# Nanobody mutations against an Actinomadura class E sortase

The target was a class E sortase from Actinomadura, possibly a single domain of the protein. Sortases anchor proteins to the bacterial cell wall. The site was mostly strand surface with a short helical stretch, mixing hydrophobic and charged side chains.

Target sequence: MQLRQLLAGAAAGVLGWAGLAAPVDAAAAPALAASVTARPGPGARARQRVELIIPRLRLDGRVREGVSESNLKRGVGHYPGTARPGQVGNAVFLGHRTTGAAPFGDLEELTRDDPVVLVSGNRRYVYRVTGTKIILPGDRRVLAPVPMEPGRAATEGWVTLVTCYPRGFDSHRFVVFAHLDH

Starting nanobody: QVQLVESGGGLAKPGGSLRLSCVATGTIFRAIFKGWYRQAPGKDRELVAEITWGGNTNYADSVKGRFTISRDDAKNAVYLQMSDLKSEDTAVYYCNILDSPISERTTELYEYWGQGTRVTVSS

Predicted structure:
Amino acid sequence: MQLRQLLAGAAAGVLGWAGLAAPVDAAAAPALAASVTARPGPGARARQRVELIIPRLRLDGRVREGVSESNLKRGVGHYPGTARPGQVGNAVFLGHRTTGAAPFGDLEELTRDDPVVLVSGNRRYVYRVTGTKIILPGDRRVLAPVPMEPGRAATEGWVTLVTCYPRGFDSHRFVVFAHLDH
Amino acid sequence: QVQLVESGGGLAKPGGSLRLSCVATGTIFRAIFKGWYRQAPGKDRELVAEITWGGNTNYADSVKGRFTISRDDAKNAVYLQMSDLKSEDTAVYYCNILDSPISERTTELYEYWGQGTRVTVSS
Repeated sequence: MQLRQLLAGAAAGVLGWAGLAAPVDAAAAPALAASVTARPGPGARARQRVELIIPRLRLDGRVREGVSESNLKRGVGHYPGTARPGQVGNAVFLGHRTTGAAPFGDLEELTRDDPVVLVSGNRRYVYRVTGTKIILPGDRRVLAPVPMEPGRAATEGWVTLVTCYPRGFDSHRFVVFAHLDH
Repeated sequence: QVQLVESGGGLAKPGGSLRLSCVATGTIFRAIFKGWYRQAPGKDRELVAEITWGGNTNYADSVKGRFTISRDDAKNAVYLQMSDLKSEDTAVYYCNILDSPISERTTELYEYWGQGTRVTVSS
């Protein structure tokens, strides 16, 4: 089973099926359009390059806005509409496990308190892993402002990292949660 | 015990050039950042340039196109080539390294700072 696409949008009731692997998970024109039309609000967000650094994984990669197939082939994608680095809320990042750049190939190696670092502009944001979970594709709770707790207002910064599970399959998603370190 | 040794500061005229060097003594495991900050009198310390272990670079807007960061991993060194210097570049420049040891037993990040090297740009 492939992760089908997770699409952003205020009325994004089409959160079915966004996959982290295979063309189908980014096949919808909205995913490509979100990659093209997912303009950040006016101002600072559009001008900042984002980089994700995860020392345990030996990962240091550019983050691209949007989860289109072309972005995920090249590396890590930021799920549109989720929080930005350092903001209160949940910044959600997708990466392939076995295809393309495969930045999240070893995501399971992350354990509690491992650093997950986001660089945006001239600022460094250090998050610490709080836990992991295996979910089914299309579990929209992963996008909530407090991960897995829809309806709760966020008061702190979160990062959520998502990839396919188990290795060689896409029937599930392996998810890592990290909390902004003070 | 890690220490960062900066050199290459000094006096320059507007439009001139300087090259700052920073060499780490001791063991650096995996520097996820190497870079330069500066602090002018009466101002907060600000990022000038940084390079990540993957080779990506970031620059302050005020120095883009004039300054170039580079590194030599074999020497545990980071360099700042400063060109087209301006009076507003006058500051103490500090080397900074954020190290992340490769170990299953530690999640710590170790941040190191140099003592600073003064750059003065004046006519």

Residues are numbered sequentially along each chain, without an antibody scheme. Every structure and binding outcome here was computed, not measured.

## 1. Positions 30 and 33

The variant with R to S at position 30 and F to K at position 33, both in CDR1, was predicted to bind far less tightly than the starting design. No reliable complex emerged. Binder R30 had lain against the like-charged target R58, and F33 against target I53, V117, V119 and R124. Lysine probably suited that largely hydrophobic patch poorly, though neither mutation was tested alone.

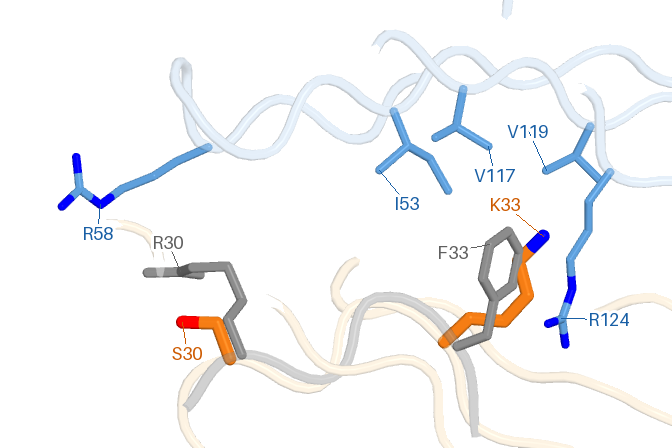
F33K and R30S overlaid on the earlier pose near target I53, R58, V117, V119 and R124, with old side chains gray, new ones orange and target residues blue. Only one of the repeated predictions is pictured each time, with dashes for its possible hydrogen bonds; the text follows the consensus of the predictions, so the two can differ.

## 2. Positions 52 and 104

The binder was altered by T to R at position 52 (CDR2) and E to P at position 104 (CDR3), and its predicted grip tightened. Binder T52 had hydrogen-bonded to target E51 and D60. Arginine formed salt bridges with both and still touched target I53, while position 104 only grazed target R56 before and after. Charge pairing was the likelier explanation, and both mutations were carried forward.

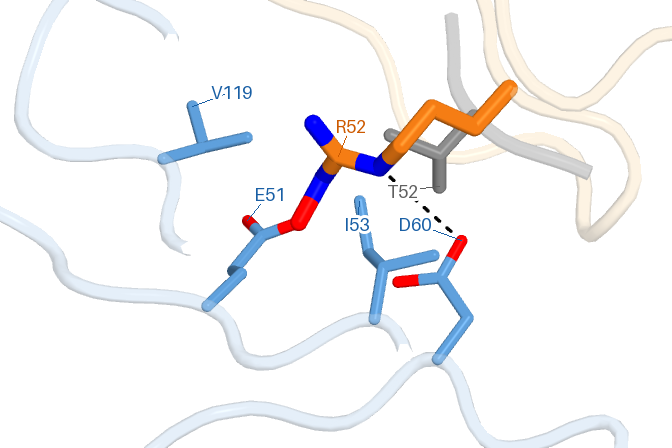
T52R with target E51, I53, D60 and V119.

## 3. Position 54

Changing G to T at position 54 (CDR2) far outperformed the best design so far in predicted binding. Glycine had hardly reached target D60, whereas threonine rested against it and formed a hydrogen bond, as suits a hydroxyl beside a carboxylate. Neighbouring binder W53 also gained contact with target I53 and L59. The mutation was kept.

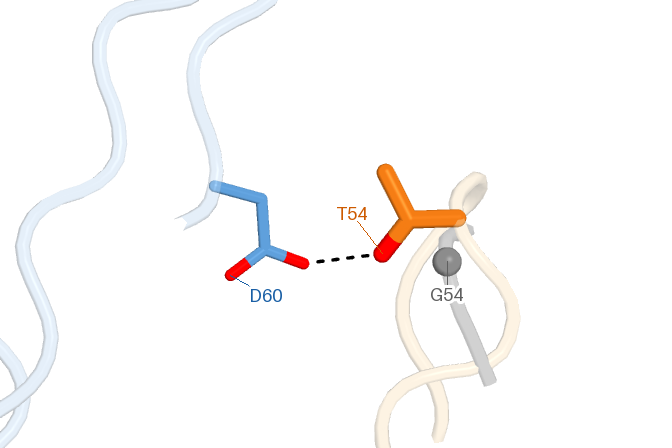
G54T with target D60.

## 4. Positions 59 and 109

Together, Y to F at position 59 (CDR2) and L to F at position 109 (CDR3) sharply lowered predicted affinity. Position 59 remained at the fringe, near target N122. Binder F109 added target V117 to leucine's contacts with P115 and V126, but binder R30 lost target P55 and F33 lost target I53. The larger ring may have displaced CDR1.

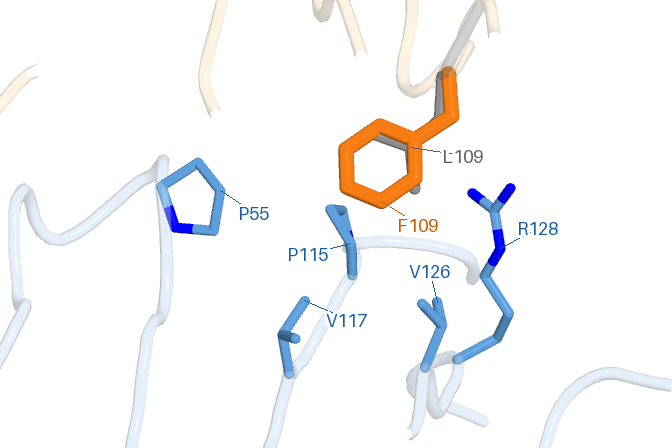
L109F with target P55, P115, V117, V126 and R128, the earlier binder overlaid on the new pose.

## 5. Positions 52 and 102

The predicted effect of R to T at position 52 and I to L at position 102 (CDR3) was much weaker binding. Threonine hydrogen-bonded to target D60 but gave up the salt bridges to E51 and D60. Binder L102 gained contact with target P55 and R56, which did not compensate. Like variant 2, this pointed to the value of arginine at 52.

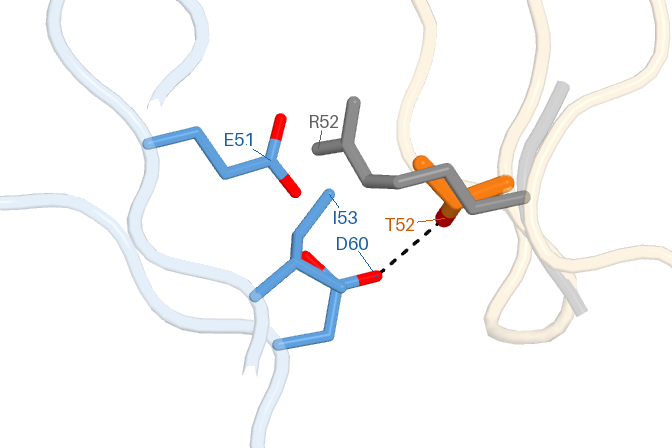
R52T with target E51, I53 and D60.

## 6. Positions 101 and 105

The variant with P to K at position 101 and R to K at position 105, both in CDR3, was expected to bind more tightly than the best design so far. Their own contacts did not explain this: binder K101 had no lasting partner, and K105 only brushed target R56 and T111. The loop may have resettled, since binder I102 gained contact with target P55 and T107 a hydrogen bond to target R56. Both mutations were carried forward.

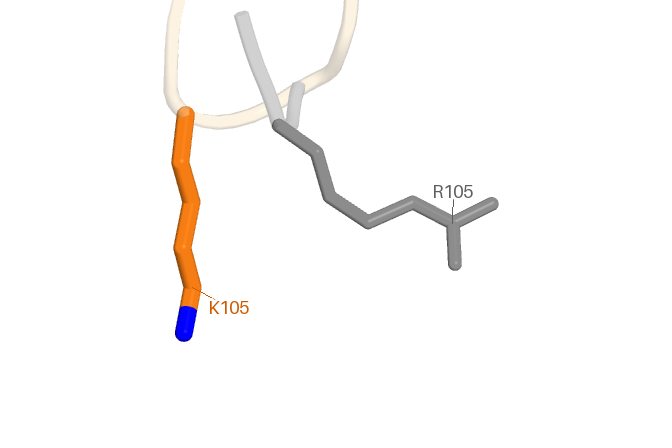
R105K, with no target residue close enough to draw.

## 7. Positions 56 and 98

Introducing N to Y at position 56 (CDR2) and L to D at position 98 (CDR3) greatly loosened the modelled grip. Binder N56 had hydrogen-bonded to target D60, whereas tyrosine lay against target R49 and E51, bonding to R49. Binder D98 formed a salt bridge with target R124, which leucine had only skimmed, but binder E111 lost its own bridge there. The new charge pair seemed merely to replace an existing one.

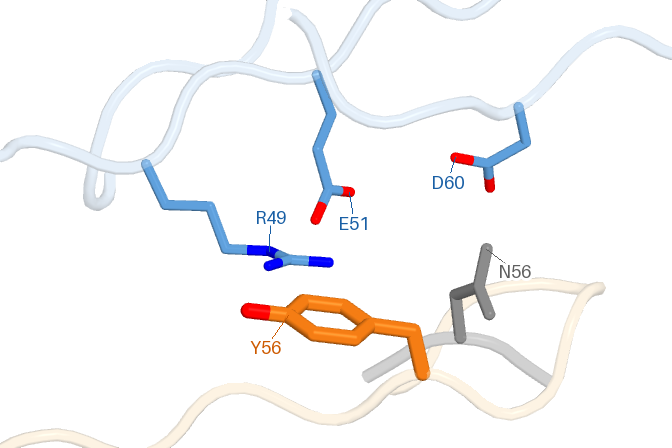
N56Y with target R49, E51 and D60.

## 8. Positions 105 and 107

The CDR3 pair K to Q at position 105 and T to Y at position 107 underperformed the best design so far in the predictions. Glutamine lost lysine's marginal contacts. Binder T107 had hydrogen-bonded to target R56 and D114. Tyrosine kept the backbone bond to target R128 and lay against P55, D114 and P115, but its bulk apparently could not replace the lost polar contacts.

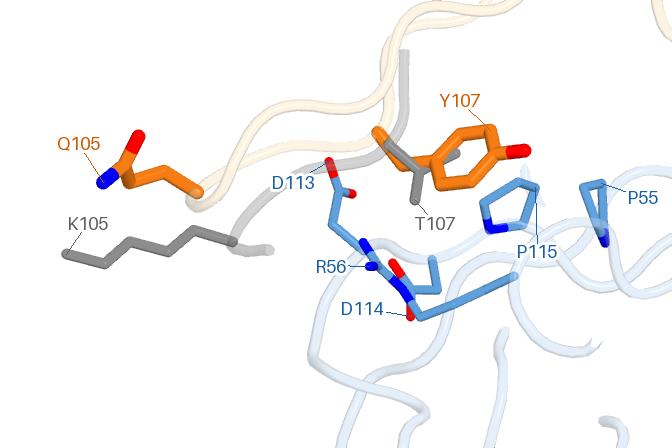
T107Y and K105Q with target P55, R56, D113, D114 and P115.

## 9. Position 54

Changing T to A at position 54 lowered predicted affinity. Alanine, lacking a hydroxyl, lost the hydrogen bond to target D60 and scarcely reached it. Binder W53 also lost contact with target I53, R58 and L59, suggesting that threonine helped seat its neighbour.

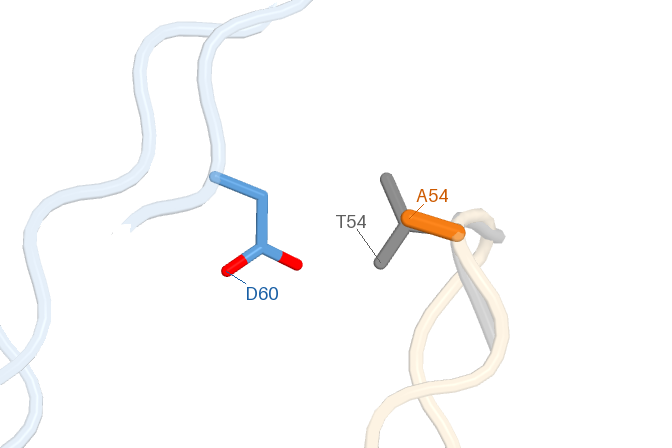
T54A with target D60.

## 10. Positions 54 and 107

Binding was predicted to weaken with T to N at position 54 and T to V at position 107. Asparagine still hydrogen-bonded to target D60 but no longer nestled against it. Valine, shaped like threonine but without the hydroxyl, touched target P55, R56 and P115 and lost the hydrogen bonds to R56, D114 and R128. Either loss could have been responsible.

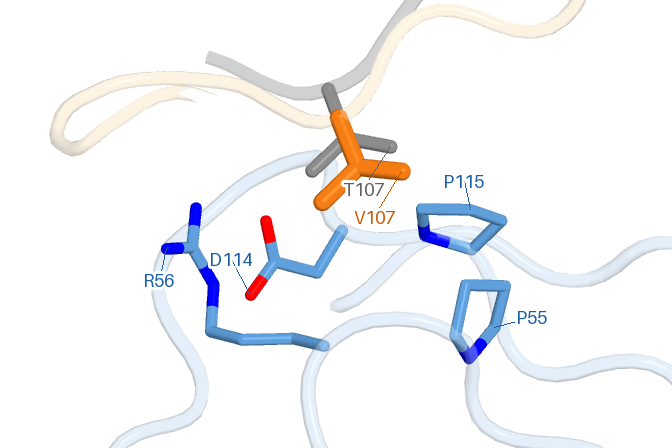
T107V with target P55, R56, D114 and P115.

## 11. Positions 33 and 103

The variant with F to Y at position 33 and S to V at position 103 (CDR3) was predicted to bind far less tightly. Binder V103 preserved serine's backbone bond to target R56. Binder Y33 hydrogen-bonded to target R124 but left V117 and V119, and binder T54 and N56 lost their bonds to target D60. The added hydroxyl may have pulled the ring off its hydrophobic patch.

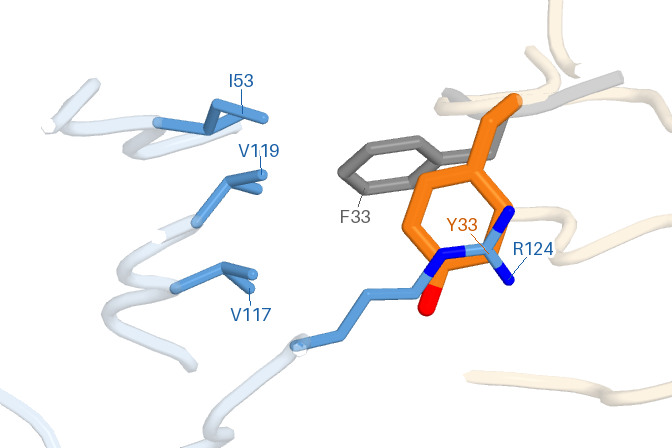
F33Y with target I53, V117, V119 and R124.

## 12. Position 106

The binder was altered by T to R at position 106 (CDR3), and its predicted grip stayed about the same. Threonine had grazed target R56, and arginine did little more, brushing R56 and D114 without a salt bridge. The position appeared peripheral, and threonine was retained.

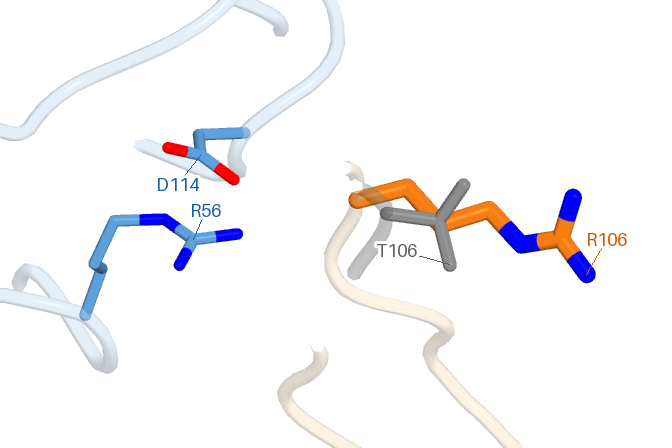
T106R with target R56 and D114.

## 13. Position 107

Changing T to G at position 107 fell far short of the best design so far in predicted binding. No reliable complex was obtained. Glycine removed the side chain that had hydrogen-bonded to target R56 and D114 and rested on P115, and it may also have loosened the loop. This single mutation marked T107 as a likely anchor.

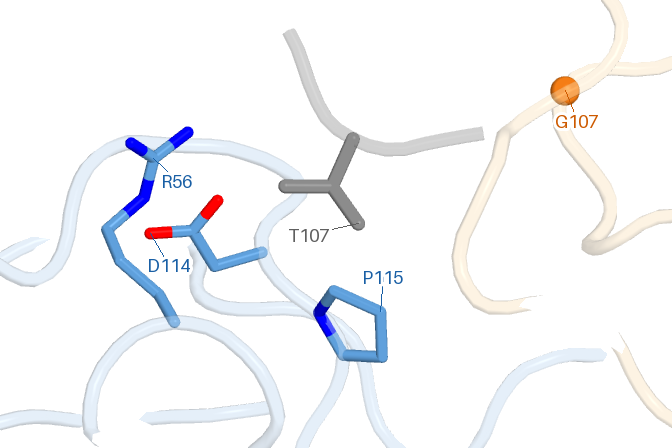
T107G overlaid on the earlier pose, with target R56, D114 and P115.

## 14. Positions 33 and 53

Together, F to V at position 33 and W to I at position 53 (CDR2) greatly lowered predicted affinity. Binder V33 kept target R124 but lost V117 and V119. Binder W53 had spanned target I53, R58, L59 and D60, whereas isoleucine held no stable contact. The smaller side chains probably lacked the reach of the rings, though their effects could not be separated.

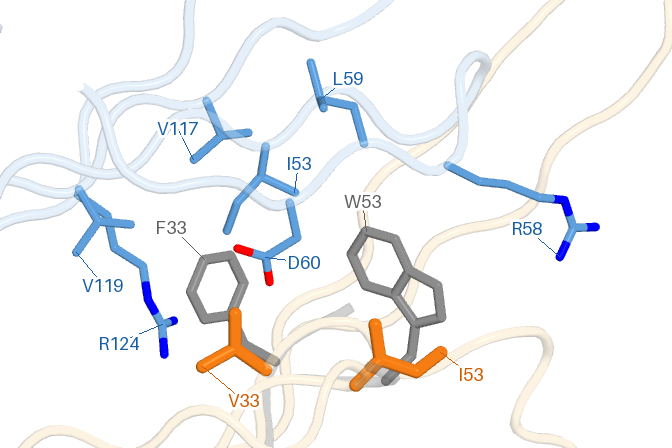
F33V and W53I with target I53, R58, L59, D60, V117, V119 and R124.

## 15. Positions 100 and 109

The predicted effect of S to Y at position 100 and L to R at position 109, both in CDR3, was much weaker binding. The complex could not be modelled with confidence. Binder S100 had just reached target P55, and L109 had lain against target P115 and R128. Tyrosine may have crowded P55, or arginine may have been repelled by R128.

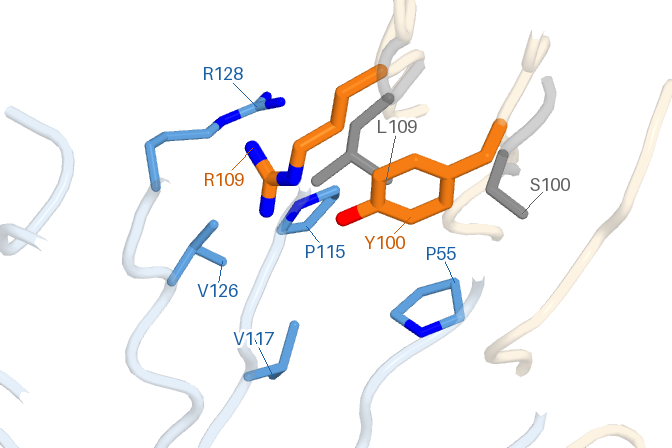
L109R and S100Y overlaid on the earlier pose, with target P55, P115, V117, V126 and R128.

## The final design and what the target favored

Variant 6 was the best overall, with a confidently modelled interface and far stronger predicted binding than the start. It carried T to R at position 52, G to T at 54, P to K at 101, E to P at 104 and R to K at 105.

Final nanobody: QVQLVESGGGLAKPGGSLRLSCVATGTIFRAIFKGWYRQAPGKDRELVAEIRWTGNTNYADSVKGRFTISRDDAKNAVYLQMSDLKSEDTAVYYCNILDSKISPKTTELYEYWGQGTRVTVSS

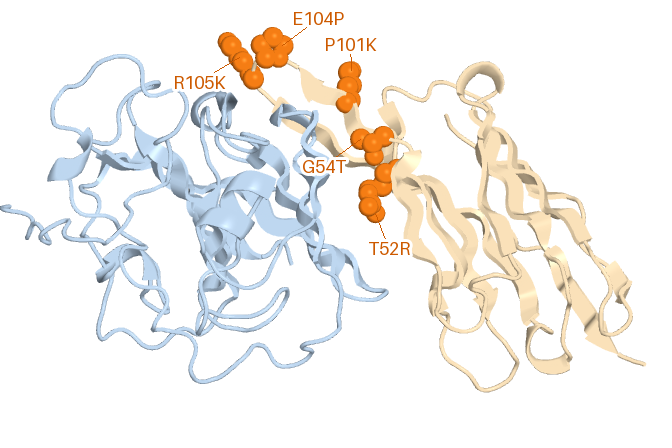
The final complex, with the target pale blue, the binder pale orange and side chains that differ from the start as orange spheres.

The predictions favored a positive charge and small polar side chains around target E51 and D60: binder R52 for salt bridges, with T54 and N56 hydrogen-bonding to D60. They favored aromatic rings at binder F33, over target V117 and V119, and at W53, across target I53 and R58 to D60. In CDR3 they favored the hydroxyl of T107 between target R56 and D114, and a medium hydrophobic side chain, L109, against target P115. Binder E50 and E111 paired with target R124 in the final model but were never mutated, while position 106 tolerated arginine.

The clearest things to avoid in the predictions were glycine or alanine at 54 and glycine at 107, each isolated by a single mutation. Paired mutations also argued, less certainly, against a polar or smaller residue at 33, a smaller one at 53, losing the charge at 52, tyrosine or valine at 107, and an aromatic or positive side chain at 109.